A glutamate at the entrance to an exposed strand marks this site on type III pantothenate kinase from Chloroflexota, offering a binder both backbone hydrogen bonds and a negative charge.

The target sequence is: MNDKADAKRLDRLLTIKIGNTNLGFGVHERDQLVHAWRAETRVDKTADEYAAFLLACFESVNLAPASIQHAALVSVVPPLTETLREFCRKYLRVEPFIVAAGIQSGIQIRYDDPRALGADRLVVLVAAKARYGAPCVVIDFGTATTFNALDARGDFIGGAIAPGLNMSADALHQFTAKLPRIEIVAPVRALGVNTRDALRSGIFFGYLGLTQGIVERIKTEMRAPAARVIATGGMAQTLAPHCAAIEIVDLNLALDGLRILYEMNSGQRKGIL

The starting minibinder, 77 residues long, is: VIILAFKDQNEADKIEKELEDDDSDAAKQLRRNIRRARRRARGSSARVLAELDPSEVGSEAAAAAVRRVRRLKRRLS

The two are predicted to dock like this:
């Protein structure tokens, strides 16, 4: 091999997704996500506190912080954007790429106001398009559940937003005097014979119906009955065994999409494109 | 890891059999994972979910296997 780059010295990218409920961290070697971790979103944590978490994760897989040459962030929690930028500068000695309006994505956004599409939705669409093509519907079972449609051209043509599954269970507990907070698990029966089983049934089976119904309507409006349906987000693996609408679960769409956006916008060796 | 969802035991069984003559690492991994997922889902109403790991078989091979499975599903439906 005459590749002058040391084949054993890999360019590593750290991706950081800052969500309303969790942060996701990924380490990429080339196009492979080789490590991933999650932490709770705490707006009051400092860069040093998140560093303590992430450096311990690095140690557990024998990853030296100095071996991370690049970083990329996507955030829907503005205070933590600066916190994690400070982490990257202080502990990795890199300036992170940060997803912002006007970056290249390869996706035309056909919302009334294209800036209204959150960066968290953009990153999953970028990965889904690259990996699975279009037309497709991407479901992110996150804090809110988002349904995101790419037409046959690969353009974002709209979608839907519903309360997330955990948010729904939280709301029933929070806004009633007697209803307990239940764990979200598939019930054995639809007819619950106590309060907890009735809650599990309504939340779980109701959410399957919500998911199936929205996907069916979107596919009809797209005139694309064969559109792929890809699910991601924390509840995807729990729901997919029971949800006929879901064809593929890919939990790494957001982190992989952030890597792809980084590569498109990094300024590294942009010869032809 | 990519997770492929199958409609039921019958679809999963048919896809597993269609992959028998494919000697690629991706097809071999997927066949093993389909068999394991079928056993895990036995006796339940849950769908069969099989994993395919691009880090073990290569990203291009994994993508090709995903495309092949989709073509097989269309032909068998």
């Amino acid at each position: 091999m005459n590749d002058k780059a040391d084949a054993k010295r890999l360019d590593r990218l750290l991706t950081i997704k800052i969500g309303n409920t969790n942060l996701g961290f990924g380490v990429h070697e080339r196009d492979q996500l080789v490590h991933a971790w999650r932490a709770e979103t705490r707006v009051d944590k400092t860069a040093d506190e998140y560093a303590a978490f992430l450096l311990a994760c690095f140690e557990s897989v024998n990853l030296a912080p100095a071996s991370i040459q690049h970083a990329a962030l996507v955030s829907v929690v503005p205070p933590l954007t600066e916190t994690l930028r400070e982490f990257c500068r202080k502990y990795l000695r890199v300036e992170p790429f940060i997803v912002a309006a006007g970056i290249q994505s390869g996706i035309q956004i056909r919302y009334d106001d294209p800036r209204a599409l959150g960066a968290d939705r953009l990153v999953v669409l970028v990965a889904a398009k690259a990996r699975y093509g279009a037309p497709c519907v991407v479901i992110d079972f996150g804090t809110a559940t988002t349904f995101n449609a790419l037409d046959a051209r690969g353009d974002f043509i709209g979608g839907a937003i519903a309360p997330g599954l955990n948010m729904s269970a939280d709301a029933l507990h929070q806004f009633t005097a007697k209803l307990p907070r239940i764990e979200i698990v598939a019930p054995v029966r639809a007819l619950g014979v106590n309060t907890r089983d009735a809650l599990r049934s309504g939340i779980f089976f109701g959410y399957l119906g919500l998911t199936q119904g929205i996907v069916e309507r979107i596919k009809t409006e797209m005139r694309a009955p064969a559109a792929r349906v890809i699910a991601t987000g924390g509840m995807a693996q729990t729901l997919a065994p029971h949800c006929a609408a879901i064809e593929i679960v890919d939990l790494n769409l957001a982190l992989d999409g952030l890597r792809i956006l980084y590569e498109m916008n990094s300024g590294q060796r942009k010869g032809i494109l | 890891v990519i997770i492929l969802a199958f409609k039921d035991q019958n679809e999963a069984d048919k896809i597993e059999k269609e992959l028998e003559d494919d000697d690629s690492d991706a097809a071999k991994q997927l066949r093993r994972n389909i068999r394991r997922a079928r056993r895990r889902a036995r006796g339940s109403s849950a769908r069969v979910l099989a994993e395919l790991d691009p880090s073990e078989v290569g990203s291009e091979a994994a993508a090709a296997a995903v495309r092949r499975v989709r073509r097989l599903k269309r032909r068998l439906s």

The binder's first strand pairs with that glutamate, target Glu247, and with target Val249, while its third helix lies against target Tyr132. Every structure and effect on binding described here comes from computation rather than experiment. Each variant makes swaps in the baseline, the best binder so far.

Binder Leu49 rests on target Ala240 and Pro241, and binder Ser59 hydrogen-bonds to target Asp31 and Gln32. Is there any binding penalty from L49Y with S59E?

Yes, a large one is predicted. The variant cannot be placed reliably on the target. Tyrosine may be too bulky beside the proline, though neither swap is tested alone.

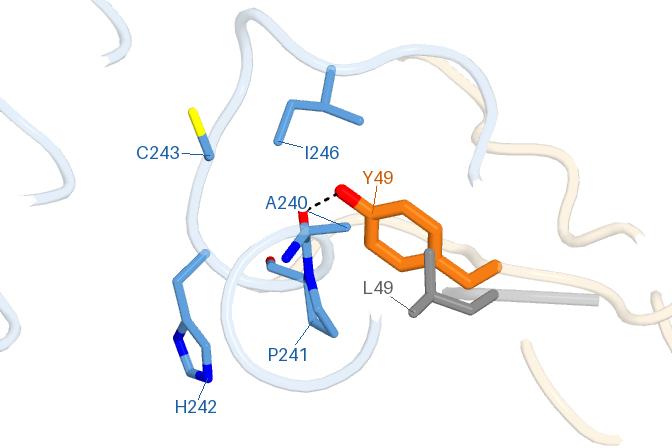
L49Y, with the old side chain gray and the new one orange, beside target Ala240, Pro241 and His242 in blue. In every panel, a dashed line is a polar contact in that particular model; the description keeps to bonds found in a majority of the models.

Binder Ile3 touches target Gln237 and pairs with Val249, while binder Ala5 pairs with target Glu247. Is it true that I3A with A5E would impair recognition?

True, modelled recognition suffers badly, and no dependable complex emerges. Alanine probably strips nonpolar cover from the paired strands, and the new glutamate may repel target Glu247.

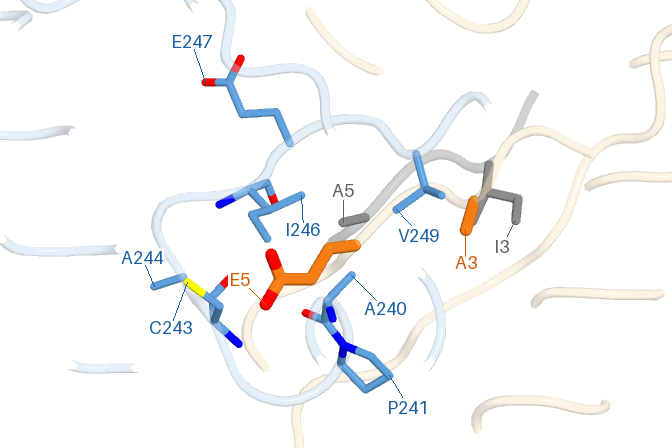
I3A and A5E near target Ile246, Glu247 and Val249.

Binder Arg47 hydrogen-bonds to the backbone of target Ala240, Pro241, Cys243 and Ile246, and binder Ile3 covers target Val249. What is the effect of I3V with R47K?

Negative, and strongly so in the prediction, which leaves the binder's position uncertain. Both swaps look conservative, but lysine probably cannot reproduce arginine's spread of hydrogen-bond donors.

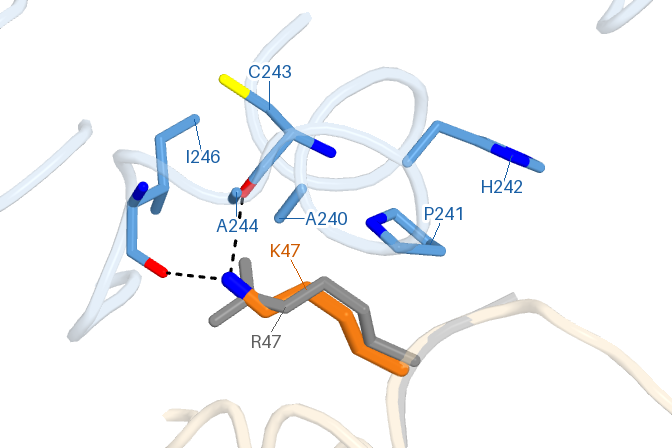
R47K at the target loop containing Ala240, Cys243 and Ile246.

Binder Ala46 grazes target Pro241 and His242, in the loop that binder Arg47 holds. How does A46Q with R47W compare with the baseline?

It probably underperforms by a wide margin. No trustworthy contacts remain to inspect, but a rigid indole seems ill suited to a loop offering backbone carbonyls.

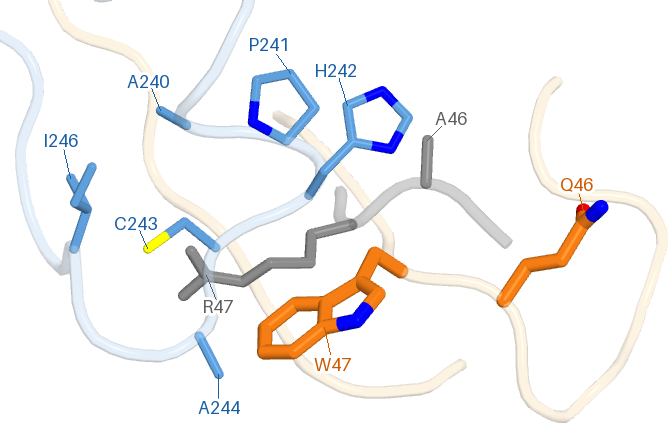
R47W and A46Q beside target Pro241, His242 and Cys243.

Binder Ile2 lightly brushes the target around Tyr132 and Val249, while binder Leu4 sits against target Ile248. Does I2V with L4Q hurt or help?

It hurts predicted binding severely, leaving no clear docking arrangement. The likelier cause is polar glutamine replacing leucine against a hydrophobic side chain.

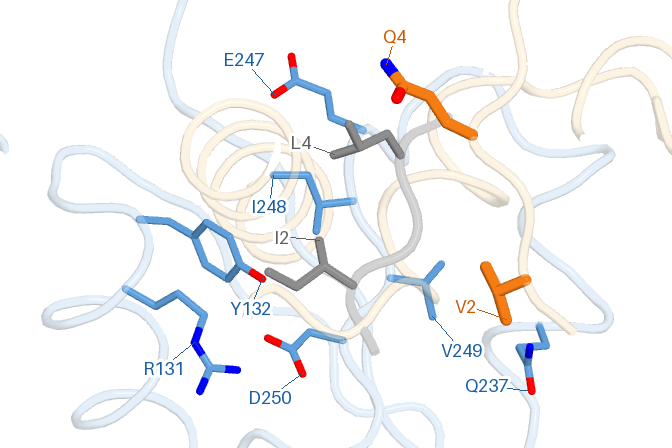
I2V and L4Q, overlaid on the earlier design's pose, near target Tyr132, Ile248 and Val249.

Binder Val66 leans on target Tyr132. Hypothetically, would V66A make binding worse or better?

Worse, by the computation. Alanine hardly reaches the ring. Binder Ala63 and Arg67 gain contacts with target Arg131, but binder Glu60 approaches the like-charged target Asp31. Weaker contact with the tyrosine, or that repulsion, may outweigh the gains.

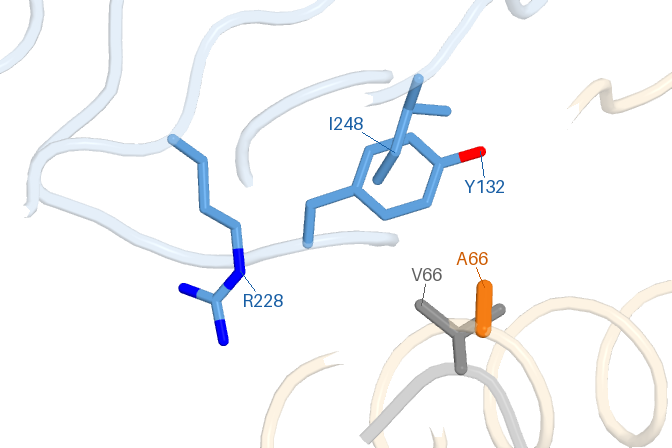
V66A among target Tyr132, Arg228 and Ile248.

Binder Ala5 pairs with target Glu247, and binder Arg47 grips the preceding target loop. Does A5E with R47E carry any penalty?

Yes, a heavy one is expected, and the complex is unresolved. Glutamate's side chain cannot donate hydrogen bonds to carbonyls, and both new acids may be unwelcome near target Glu247.

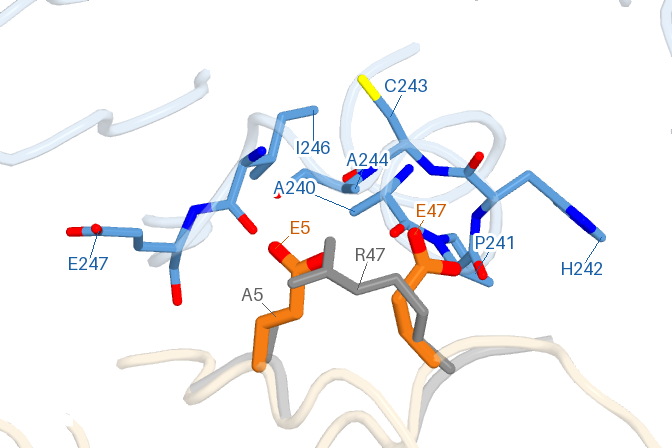
R47E and A5E, overlaid on the earlier design's pose, near target Cys243, Ile246 and Glu247.

Binder Ala46 skims target Pro241 and His242, and binder Leu49 meets target Ala240 and Pro241. Is it true that A46F with L49W would impair recognition?

True, predicted recognition falls sharply. With no convincing placement to examine, crowding of the target loop by the large rings is only a plausible guess.

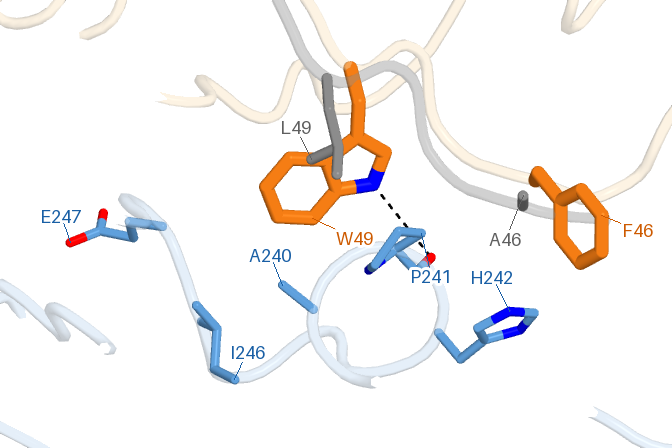
L49W and A46F around target Ala240, Pro241 and His242.

Binder Pro54 just reaches target Gln32, while binder Leu49 lies against target Ala240 and Pro241. What verdict describes the effect of L49F with P54K?

Negative, with a large computed loss and no settled binding mode. Every aromatic tried at binder position 49 accompanies a steep decline, suggesting a poor fit for rings, although each comes with another swap.

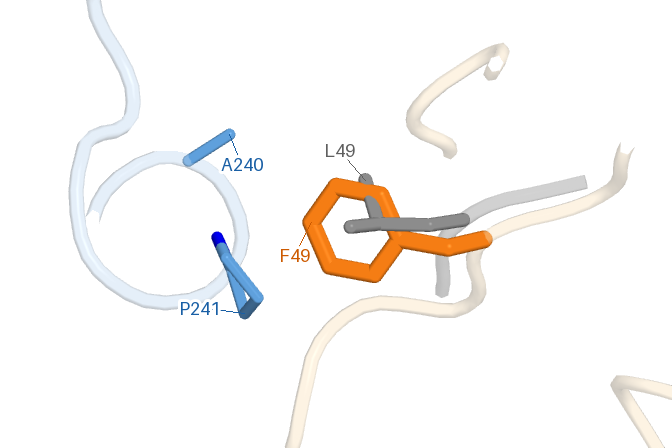
L49F beside target Ala240 and Pro241.

Binder Ile34, in the second helix, has no consistent contact with the target. How does I34Y measure up to the baseline?

It probably falls far short, and its docking becomes uncertain. Interface contacts do not explain this; tyrosine might disturb the binder's own fold.

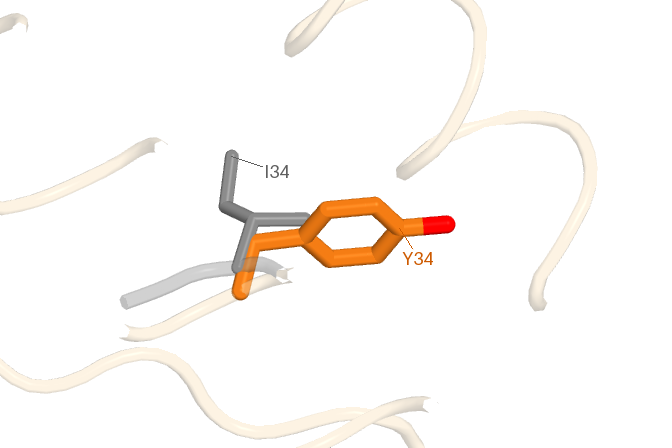
I34Y, with no target residue near enough to draw.

Binder Ser59 hydrogen-bonds to target Asp31 and Gln32. Binder Arg70 bonds to the backbone of target Ala226 and forms a salt bridge with target Glu247, while lying against the like-charged target Arg228. Does S59E with R70L hurt or help?

It helps predicted binding, and this variant replaces the starting design as the baseline. Glu59 still touches target Asp31 and Gln32 and adds a salt bridge to target Arg131. Leu70 nestles against target Arg228, Glu247 and Ile248. Binder Val66, Arg67 and Lys73 gain contacts with target Ile248, Arg131 and Glu247, respectively. Better charge matching and nonpolar packing may both contribute, but the swaps' shares cannot be separated.

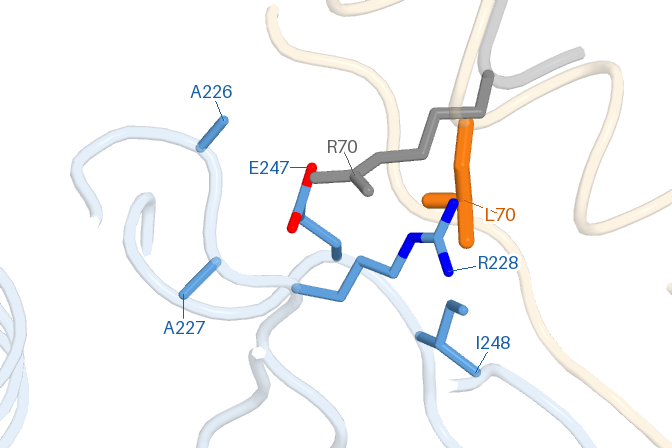
R70L among target Arg228, Glu247 and Ile248.

Binder Ala63 now rests against target Arg131. Would A63D make this binder worse or better?

Worse, in the model. Aspartate forms a salt bridge with that arginine, yet binder Val66 loses contact with target Ile248. The new charge pair perhaps cannot repay the lost packing and the cost of drawing aspartate out of water.

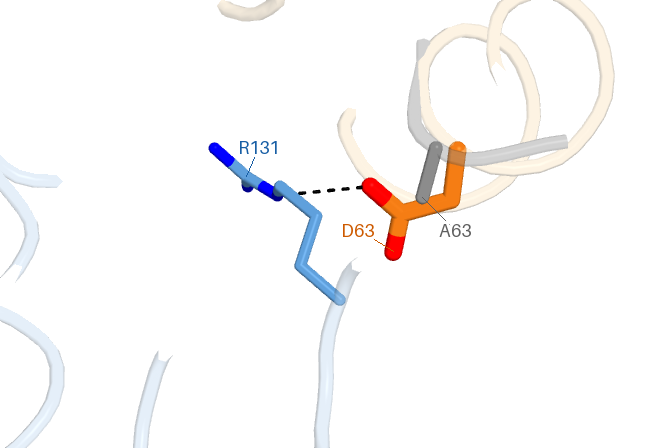
A63D beside target Arg131.

Binder Ile2 makes glancing contact with target Arg131, Tyr132, Ile248, Val249 and Asp250. Is there any penalty from I2V alone?

Essentially none is predicted, and no bonus either, so the baseline stands. Valine keeps those light contacts except the one with target Arg131. This points to L4Q as the trouble in the earlier pair, albeit on a different baseline.

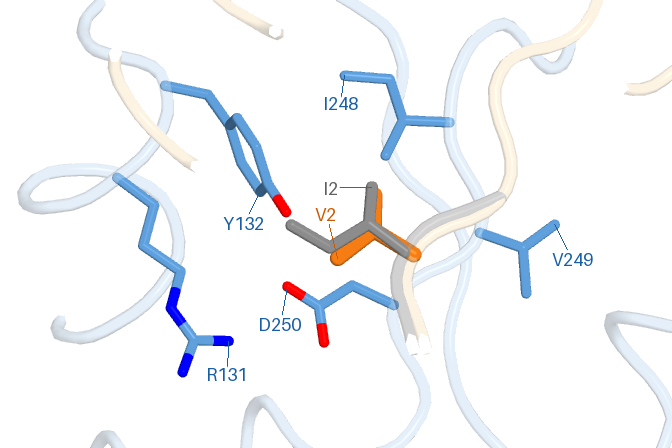
I2V near target Arg131, Tyr132 and Asp250.

Binder Ile3 lies across target Gln237 and Val249, and binder Ala46 scarcely meets target Pro241. Is it true that I3N with A46F would impair recognition?

True, and the expected loss is large. Asn3 keeps the backbone bond and contact with target Val249 but loses target Gln237, while Phe46 reaches target His242. Strand pairing alone seems insufficient, though the phenylalanine may share the blame.

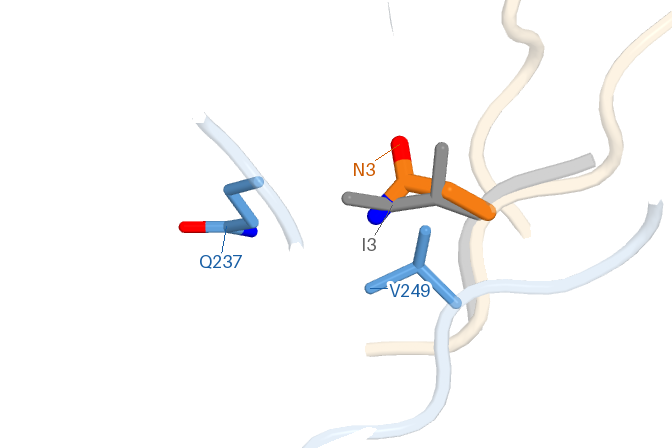
I3N beside target Gln237 and Val249.

Binder Glu16, in the first helix, has no lasting target contact, and binder Ser55, in a loop, now only brushes target Gln32. What is the effect of E16R with S55R?

Positive, as computed, and both swaps join the baseline. The backbones of binder Arg55 and Pro54 hydrogen-bond to target Gln32, while binder Arg16 stays out of contact. A better-seated loop or the added positive charge could be responsible; neither swap is isolated.

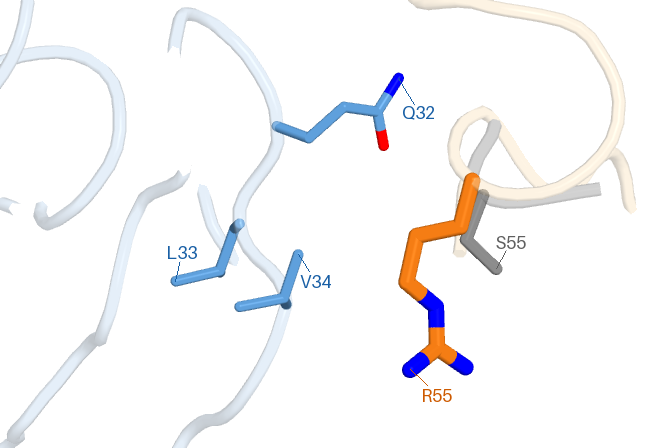
S55R near target Gln32, Leu33 and Val34.

Binder Val66 now contacts both Tyr132 and Ile248 of the target. How does V66S compare with the baseline?

It probably outperforms it, and the swap is kept. Serine holds the contact with target Tyr132, which alanine nearly lost, but gives up target Ile248. Binder Arg67 also loses a hydrogen bond to the backbone of target Ala130, and binder Lys73 leaves target Glu247. These contacts do not explain the gain, and the changed surroundings, including binder Leu70, complicate comparison with alanine.

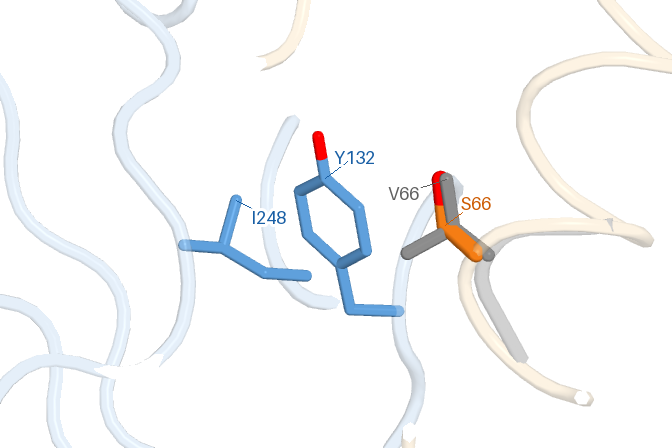
V66S beside target Tyr132 and Ile248.

The best design overall carries E16R, S55R, S59E, V66S and R70L. It has a confidently modelled interface and is predicted to bind far better than the start.

Its sequence is: VIILAFKDQNEADKIRKELEDDDSDAAKQLRRNIRRARRRARGSSARVLAELDPREVGEEAAAAASRRVLRLKRRLS

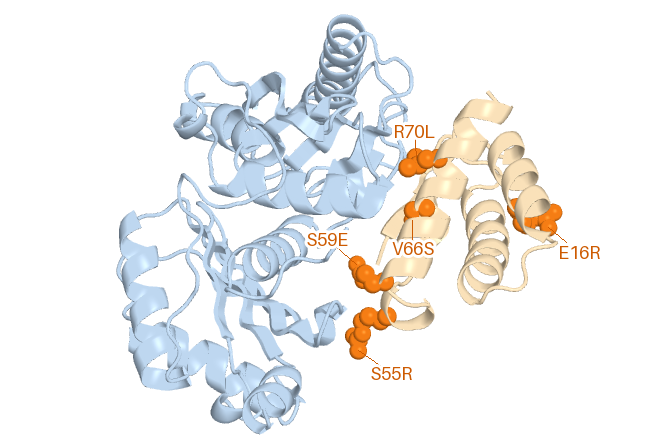
The whole final complex, with the target pale blue, the binder pale orange and the side chains changed from the start as orange spheres.

The predictions favor a binder strand paired with target Glu247 and Val249, carrying hydrophobic Ile3 and Leu4 and a small Ala5; position 2 accepts isoleucine or valine. At the target loop around Pro241, they favor binder Arg47 to donate hydrogen bonds to the backbone and an aliphatic Leu49 alongside. On the binder's third helix, they favor acidic Glu59 facing target Arg131 together with nonpolar Leu70 against target Arg228 and Ile248, plus a small Ala63 and, in that setting, Ser66 on target Tyr132. The binder's backbone near Pro54 supplies a hydrogen bond to target Gln32.

They disfavor aspartate at binder position 63 and tyrosine at 34. On the less certain evidence of paired swaps, they also advise against replacing binder Arg47, putting rings at 46 or 49, shrinking Ile3, or placing polar or acidic side chains at positions 3 to 5.